# Refining a minibinder against the VASt domain

The target is the VASt domain of the chloroplastic protein VASCULAR ASSOCIATED DEATH 1 from Arabidopsis thaliana.

Target sequence: DFTKVAEAKFSIPVEEFFRLFFSDGAVSFVESFHKNCGDKEFRCTSWQPHEKLGHTRNVSFQHPIKIYFGAKFGGCQESQKFRMYRNSHLVIETSQEISDVPYADYFTVEGVWDLKRDCRDSVEGCILDVYVNVAFSKRTVWKGKIVQSTLEECREAYAHWIRMAHELLKQKK

Starting binder: MDADDYTDEDREFVYEQLRFFKASLDKVRASGDYDEDEAEYVREKLQKYAKLYEQMGGGDVSEFLQ

Here is the predicted structure of the unmutated complex.
């Protein structure tokens, strides 16, 4: 089940949001976010068109582990895909596989960034909702704690992401 | 690799894995819906980390293998 972990409003069009934060020209913003999270060995491929999925790319990094008695860093491989619907709705889907932590092969972390055009106050803008689902392929007695820790971490990380995004927009004005 | 190639922090990390997986095994055994696949996963991890801990010069941890 997907859980909302973040929401925000921006006073920019959907196309501009994508350009500033997710396009191939935005990789420095993406890298800065990961650096803010303590991540190391960040790599990000260019978006590639896909026959059925719209566009895809891959991101990888080493993420510090705080909640498990696991490795000091866990490896993350994240596939991403996006679709843009008439410049009014952007959906970015993420699927993250984690390694080097206990129970890593039991689950993936699935994300949905849902961005919709918003013009209700006579100002061109957009509304972002971010959802996360911790998807298990095997049963574990730790399921509840894994879900809880993952959601808590996502809420914290994406609050920082949103702050960084607002700061970038403030600088551009 | 010799035991001298590992730090005390490395040994502490491996010992914490042993504690975690032992707690996991106890929790699986106490579950009203016992899952042999999870128990086997946990036992394999305990064996891996117990062997590594001994290679690191950490001492006897055979109690974690029960």

Nothing here is measured: all structures and outcomes are computed predictions.

## 1. F13N and S24A

In the binder's first helix, Phe13 rests against target Gly70 and Ala71, while Ser24 touches and hydrogen-bonds to target Trp142. It seems that F13N with S24A, placed in the starting reference, is unfavorable to predicted binding.

Asn13 reaches only Gly70, and Ala24 touches Trp142 but has no hydroxyl to bond with it. Either loss could be responsible.

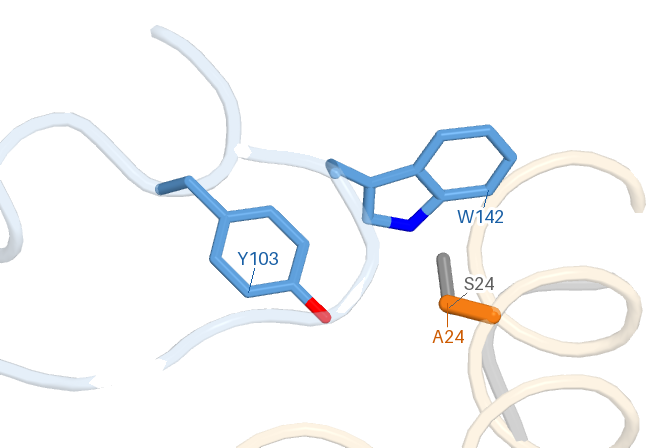
S24A beside target Tyr103 and Trp142, with the old side chain gray, the new one orange and target residues blue. Throughout, dashed lines are the polar contacts of just the one model drawn; the text goes by what most predictions agree on, which may be fewer bonds.

## 2. F13Y, E16S and A23L

Of these first-helix residues, only Phe13 steadily touches the target, at Gly70 and Ala71. In predicted binding, the replacements make the binder superior to the reference.

Tyr13 keeps a ring against Ala71, Ser16 makes no steady contact, and Leu23 now reaches target Trp142. Covering that indole with a larger nonpolar side chain plausibly helps, though its effect is not isolated. This variant becomes the reference.

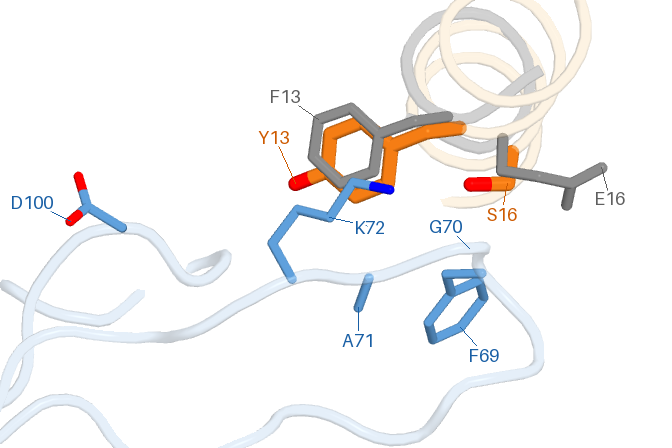
F13Y and E16S near target Phe69, Gly70, Ala71 and Lys72.

## 3. S16A, V28A, Y34D and D37Y

Binder Ser16 has no steady partner and Val28 leans on target Val141. Tyr34, in the binder's loop, grazes target Arg139, and Asp37, in its second helix, grazes target Tyr106. The set is worth a look, because it greatly impairs predicted binding.

The binder can no longer be placed reliably, so contacts cannot explain the result. Shrinking Val28 may remove useful hydrophobic packing.

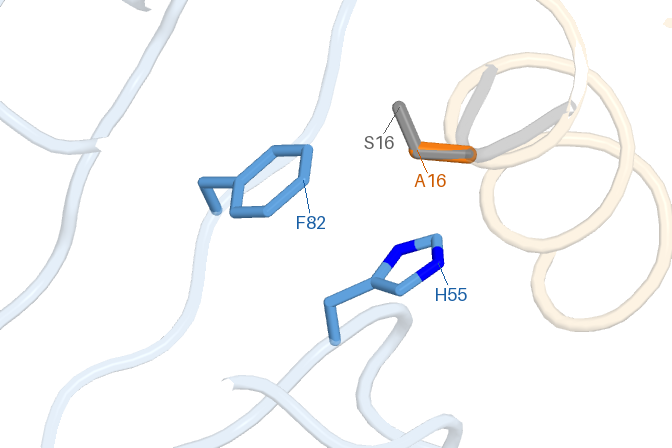
S16A with target His55 and Phe82, the old binder overlaid on the new pose.

## 4. Y13Q and Y41L

Binder Tyr13 contacts target Ala71. In the second helix, Tyr41 lies against target Tyr103 and Tyr106 and hydrogen-bonds to the Tyr103 backbone. Here Y13Q and Y41L are examined together, and modelled binding is sharply diminished.

Gln13 bonds to the backbone of target Gly70, while Leu41 retains only Tyr106. Losing both aromatic side chains probably outweighs the gains, which include a salt bridge from binder Glu9 to target Lys72.

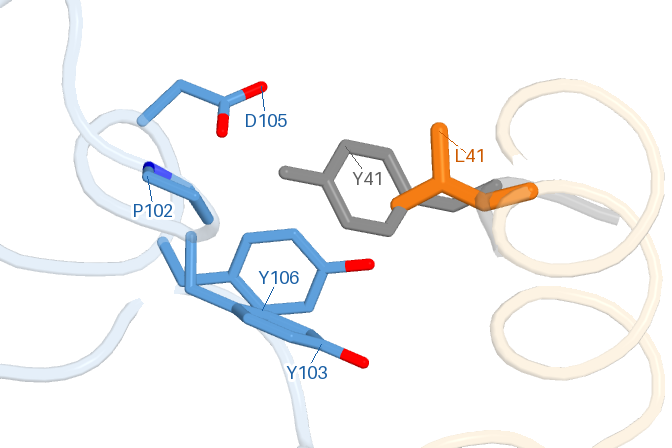
Y41L among target Pro102, Tyr103, Asp105 and Tyr106.

## 5. M1N and Q47R

Neither the binder's terminal Met1 nor its second-helix Gln47 steadily contacts the target. Predicted affinity after these replacements is essentially unchanged.

Both new residues also stay off the interface. Binder Glu9 and Tyr13 pick up contacts with target Tyr68, to no evident benefit, and the reference stands.

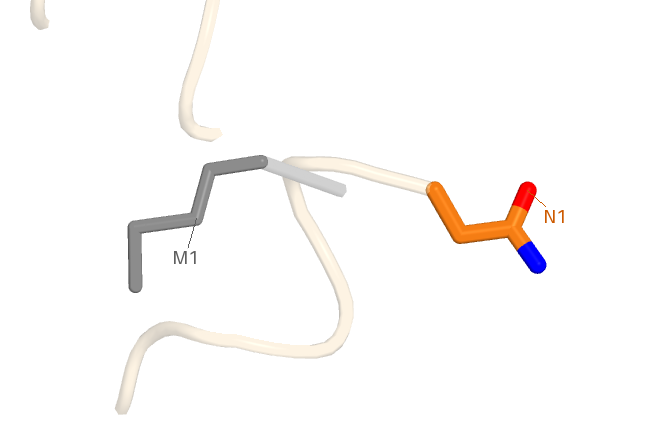
M1N, with the old binder overlaid on the new pose and no target residue near enough to draw.

## 6. D35Y, D37I and E38S

Binder loop residue Asp35 forms a salt bridge with target Arg139, and Asp37 brushes target Tyr106. Second-helix Glu38 nestles against target Tyr103, Thr140 and Val141, hydrogen-bonding to the first two and to the backbone of the third. For this binder, the replacements are predicted to hinder binding severely.

No dependable binding geometry emerges. Serine is probably too short to sustain the Glu38 network, but removing the other two carboxylates may matter too.

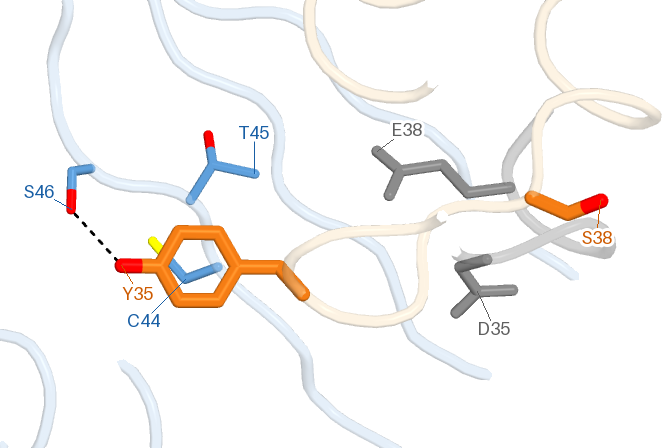
E38S and D35Y with target Cys44, Thr45 and Ser46, the old binder overlaid on the new pose.

## 7. S16Q, K27L and K48Y

The binder's first-helix Lys27 lies across target Val141 and Trp142, while Ser16 and second-helix Lys48 lack steady partners. It seems that this trio, placed in the reference, is unfavorable to computed binding.

Leu27 keeps both contacts, Gln16 skims target Phe69, and Tyr48 stays free. Binder Ser24 loses its packing against Trp142, but the contacts identify no clear cause.

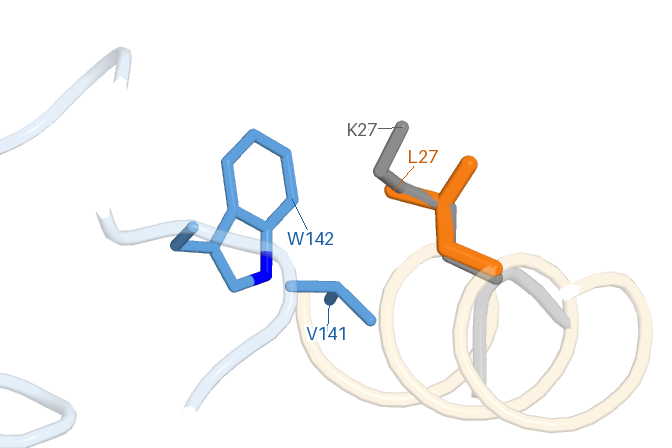
K27L beside target Val141 and Trp142.

## 8. Y13N and S24A

Binder Tyr13 sits against target Ala71, and Ser24 hydrogen-bonds to target Trp142. In predicted binding, these replacements make the binder far inferior to the reference.

Asn13 only grazes target Ala71 and Lys72, and Ala24 forfeits the hydrogen bond. As in variant 1, the ring, the hydroxyl or both appear important. A new salt bridge from binder Asp10 to Lys72 does not compensate.

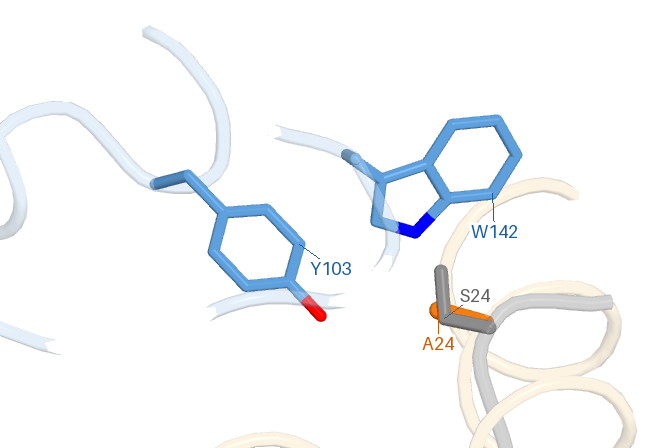
S24A beside target Tyr103 and Trp142.

## 9. Y13N, S24A and K27A

The same pair now comes with a truncation of binder Lys27, which covers target Val141 and Trp142. The combination merits a look, because it badly impairs modelled binding.

Asn13 touches target Gly70 and bonds to it backbone to backbone. Ala24 still meets Trp142, but Ala27 scarcely reaches its partners, and binder Leu23 and Val28 lose theirs. The hydrophobic patch seems to loosen, although the pair already fares very poorly without K27A.

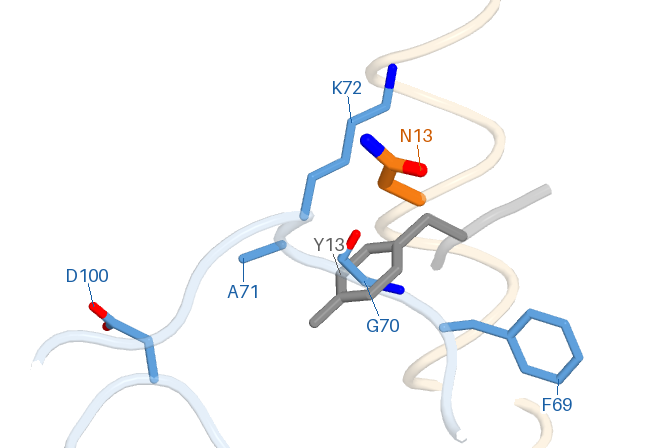
Y13N near target Phe69, Gly70, Ala71 and Lys72.

## 10. S16E, K27L, V42A and Q66N

Binder Lys27 contacts target Val141 and Trp142, and second-helix Val42 brushes target Tyr103. Ser16 and terminal Gln66 have no steady partners. When all four are replaced, predicted binding is diminished.

Leu27 preserves its contacts and Glu16 meets target Phe69 and Gly70, but Ala42 no longer reaches Tyr103 and binder Ser24 stops packing against Trp142. The smaller residue at 42 might weaken support near Tyr103, though no replacement can be singled out.

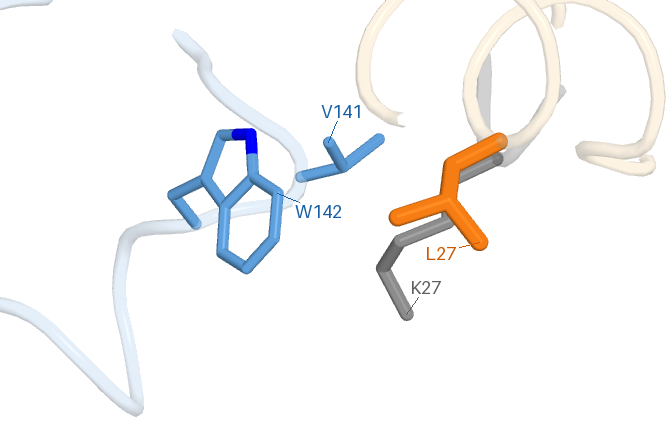
K27L with target Val141 and Trp142.

## 11. R19L and K27F

In the binder's first helix, Arg19 grazes target Tyr68 and Lys27 rests on target Val141 and Trp142. Expected affinity after these replacements is about the same.

Leu19 has no steady contact, while Phe27 keeps both partners, suggesting that this site needs no positive charge. Binder Ser24 loses its Trp142 packing here too, so that loss alone is a poor explanation for variants 7 and 10. The reference is retained.

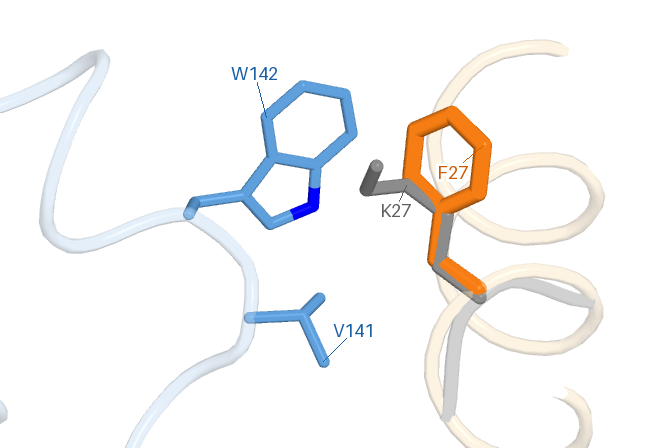
K27F beside target Val141 and Trp142.

## 12. S16F, S24I and D37V

Binder Ser16 has no steady contact, Ser24 bonds to target Trp142, and Asp37 lightly touches target Tyr106. For this binder, the set strongly hinders computed binding.

The binder's placement becomes uncertain, leaving no contacts to interpret. Branched isoleucine cannot supply serine's hydrogen bond and may crowd Trp142, but the other replacements could contribute.

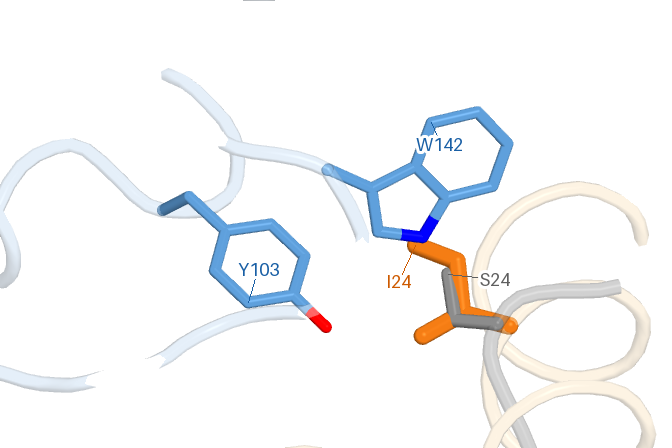
S24I beside target Tyr103 and Trp142.

## 13. D10E and K27L

The binder's first-helix Asp10 is off the interface, whereas Lys27 lies on target Val141 and Trp142. It seems that this pair, placed in the reference, is favorable to predicted binding.

Glu10 makes no steady contact, Leu27 keeps both partners, and binder Phe20 gains packing against target Phe69. Leucine plausibly suits this nonpolar patch better than charged lysine does. If so, its companions in variants 7 and 10 mask the benefit, though D10E could also contribute here. This variant becomes the reference.

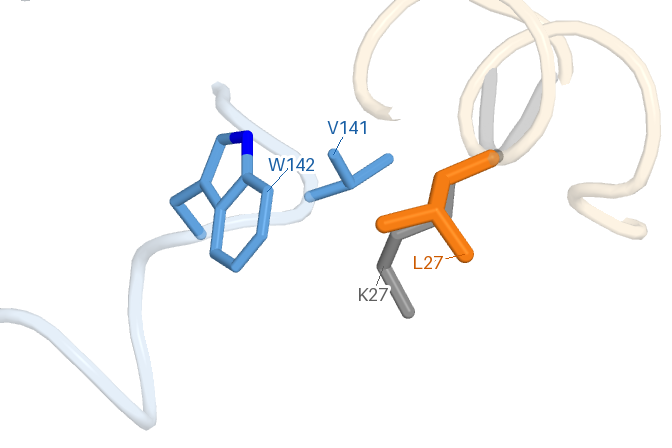
K27L next to target Val141 and Trp142.

## 14. Q17L, R19Q, E40R and K51A

Binder Gln17, in the first helix, now only skims target Phe69 and Pro102. Arg19 and the second helix's Glu40 and Lys51 have no steady partners. In modelled binding, the replacements make the binder slightly superior to the reference.

Leu17 grazes Pro102, the others remain free, and binder Ser16 and Phe20 lose contact with Phe69. These contacts do not explain the small gain. All four replacements are carried forward.

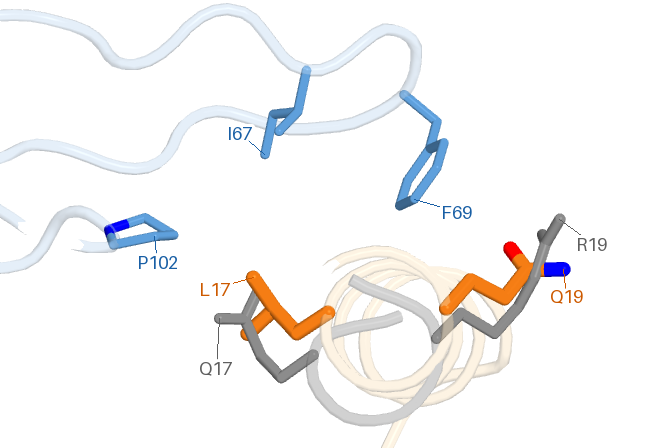
Q17L and R19Q near target Ile67, Phe69 and Pro102.

## 15. A3P and E12A

Ala3, in the binder's opening loop, has no steady contact, while first-helix Glu12 leans on target Phe69. Predicted affinity after these replacements is effectively unchanged.

Neither Pro3 nor Ala12 engages the target, which suggests that the Glu12 contact is dispensable. The reference stands.

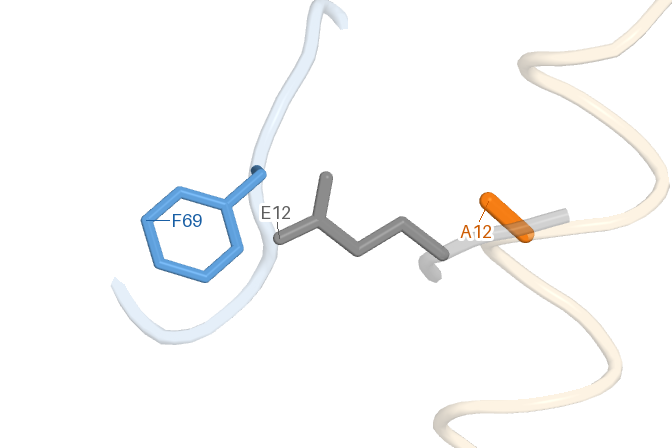
E12A beside target Phe69.

## What the predictions favor

The best design is variant 14, predicted to bind far better than the start, with a confidently modelled interface. It carries D10E, F13Y, E16S, Q17L, R19Q, A23L, K27L, E40R and K51A.

Final binder: MDADDYTDEEREYVYSLLQFFKLSLDLVRASGDYDEDEARYVREKLQKYAALYEQMGGGDVSEFLQ

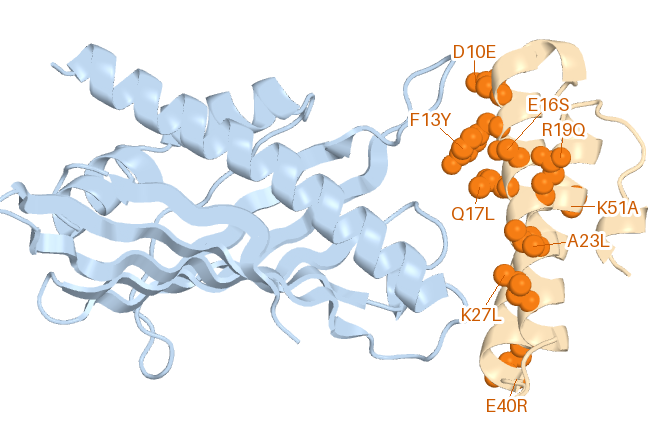
The final complex, with the target pale blue, the binder pale orange and side chains that differ from the start as orange spheres.

The predictions favor nonpolar cover for target Val141 and Trp142, supplied by binder Leu23, Leu27 and Val28 around a small, hydrogen-bonding Ser24. Binder Phe20 and Phe21, never varied, extend this surface over target Pro102. An aromatic residue appears preferred at binder position 13, where tyrosine ends up against target Ile67 and Lys72.

On the polar side, the favored designs keep binder Asp33 paired with target Arg139, binder Glu38 bonded to target Tyr103, Thr140 and Val141, and binder Tyr41 against target Tyr103 and Tyr106.

The predictions disfavor combinations that remove the rings at binder positions 13 or 41, replace Ser24, shrink residues 27 or 28 to alanine, or strip the acids from positions 35 to 38. Extra salt bridges to target Lys72 do not rescue the variants that gain them.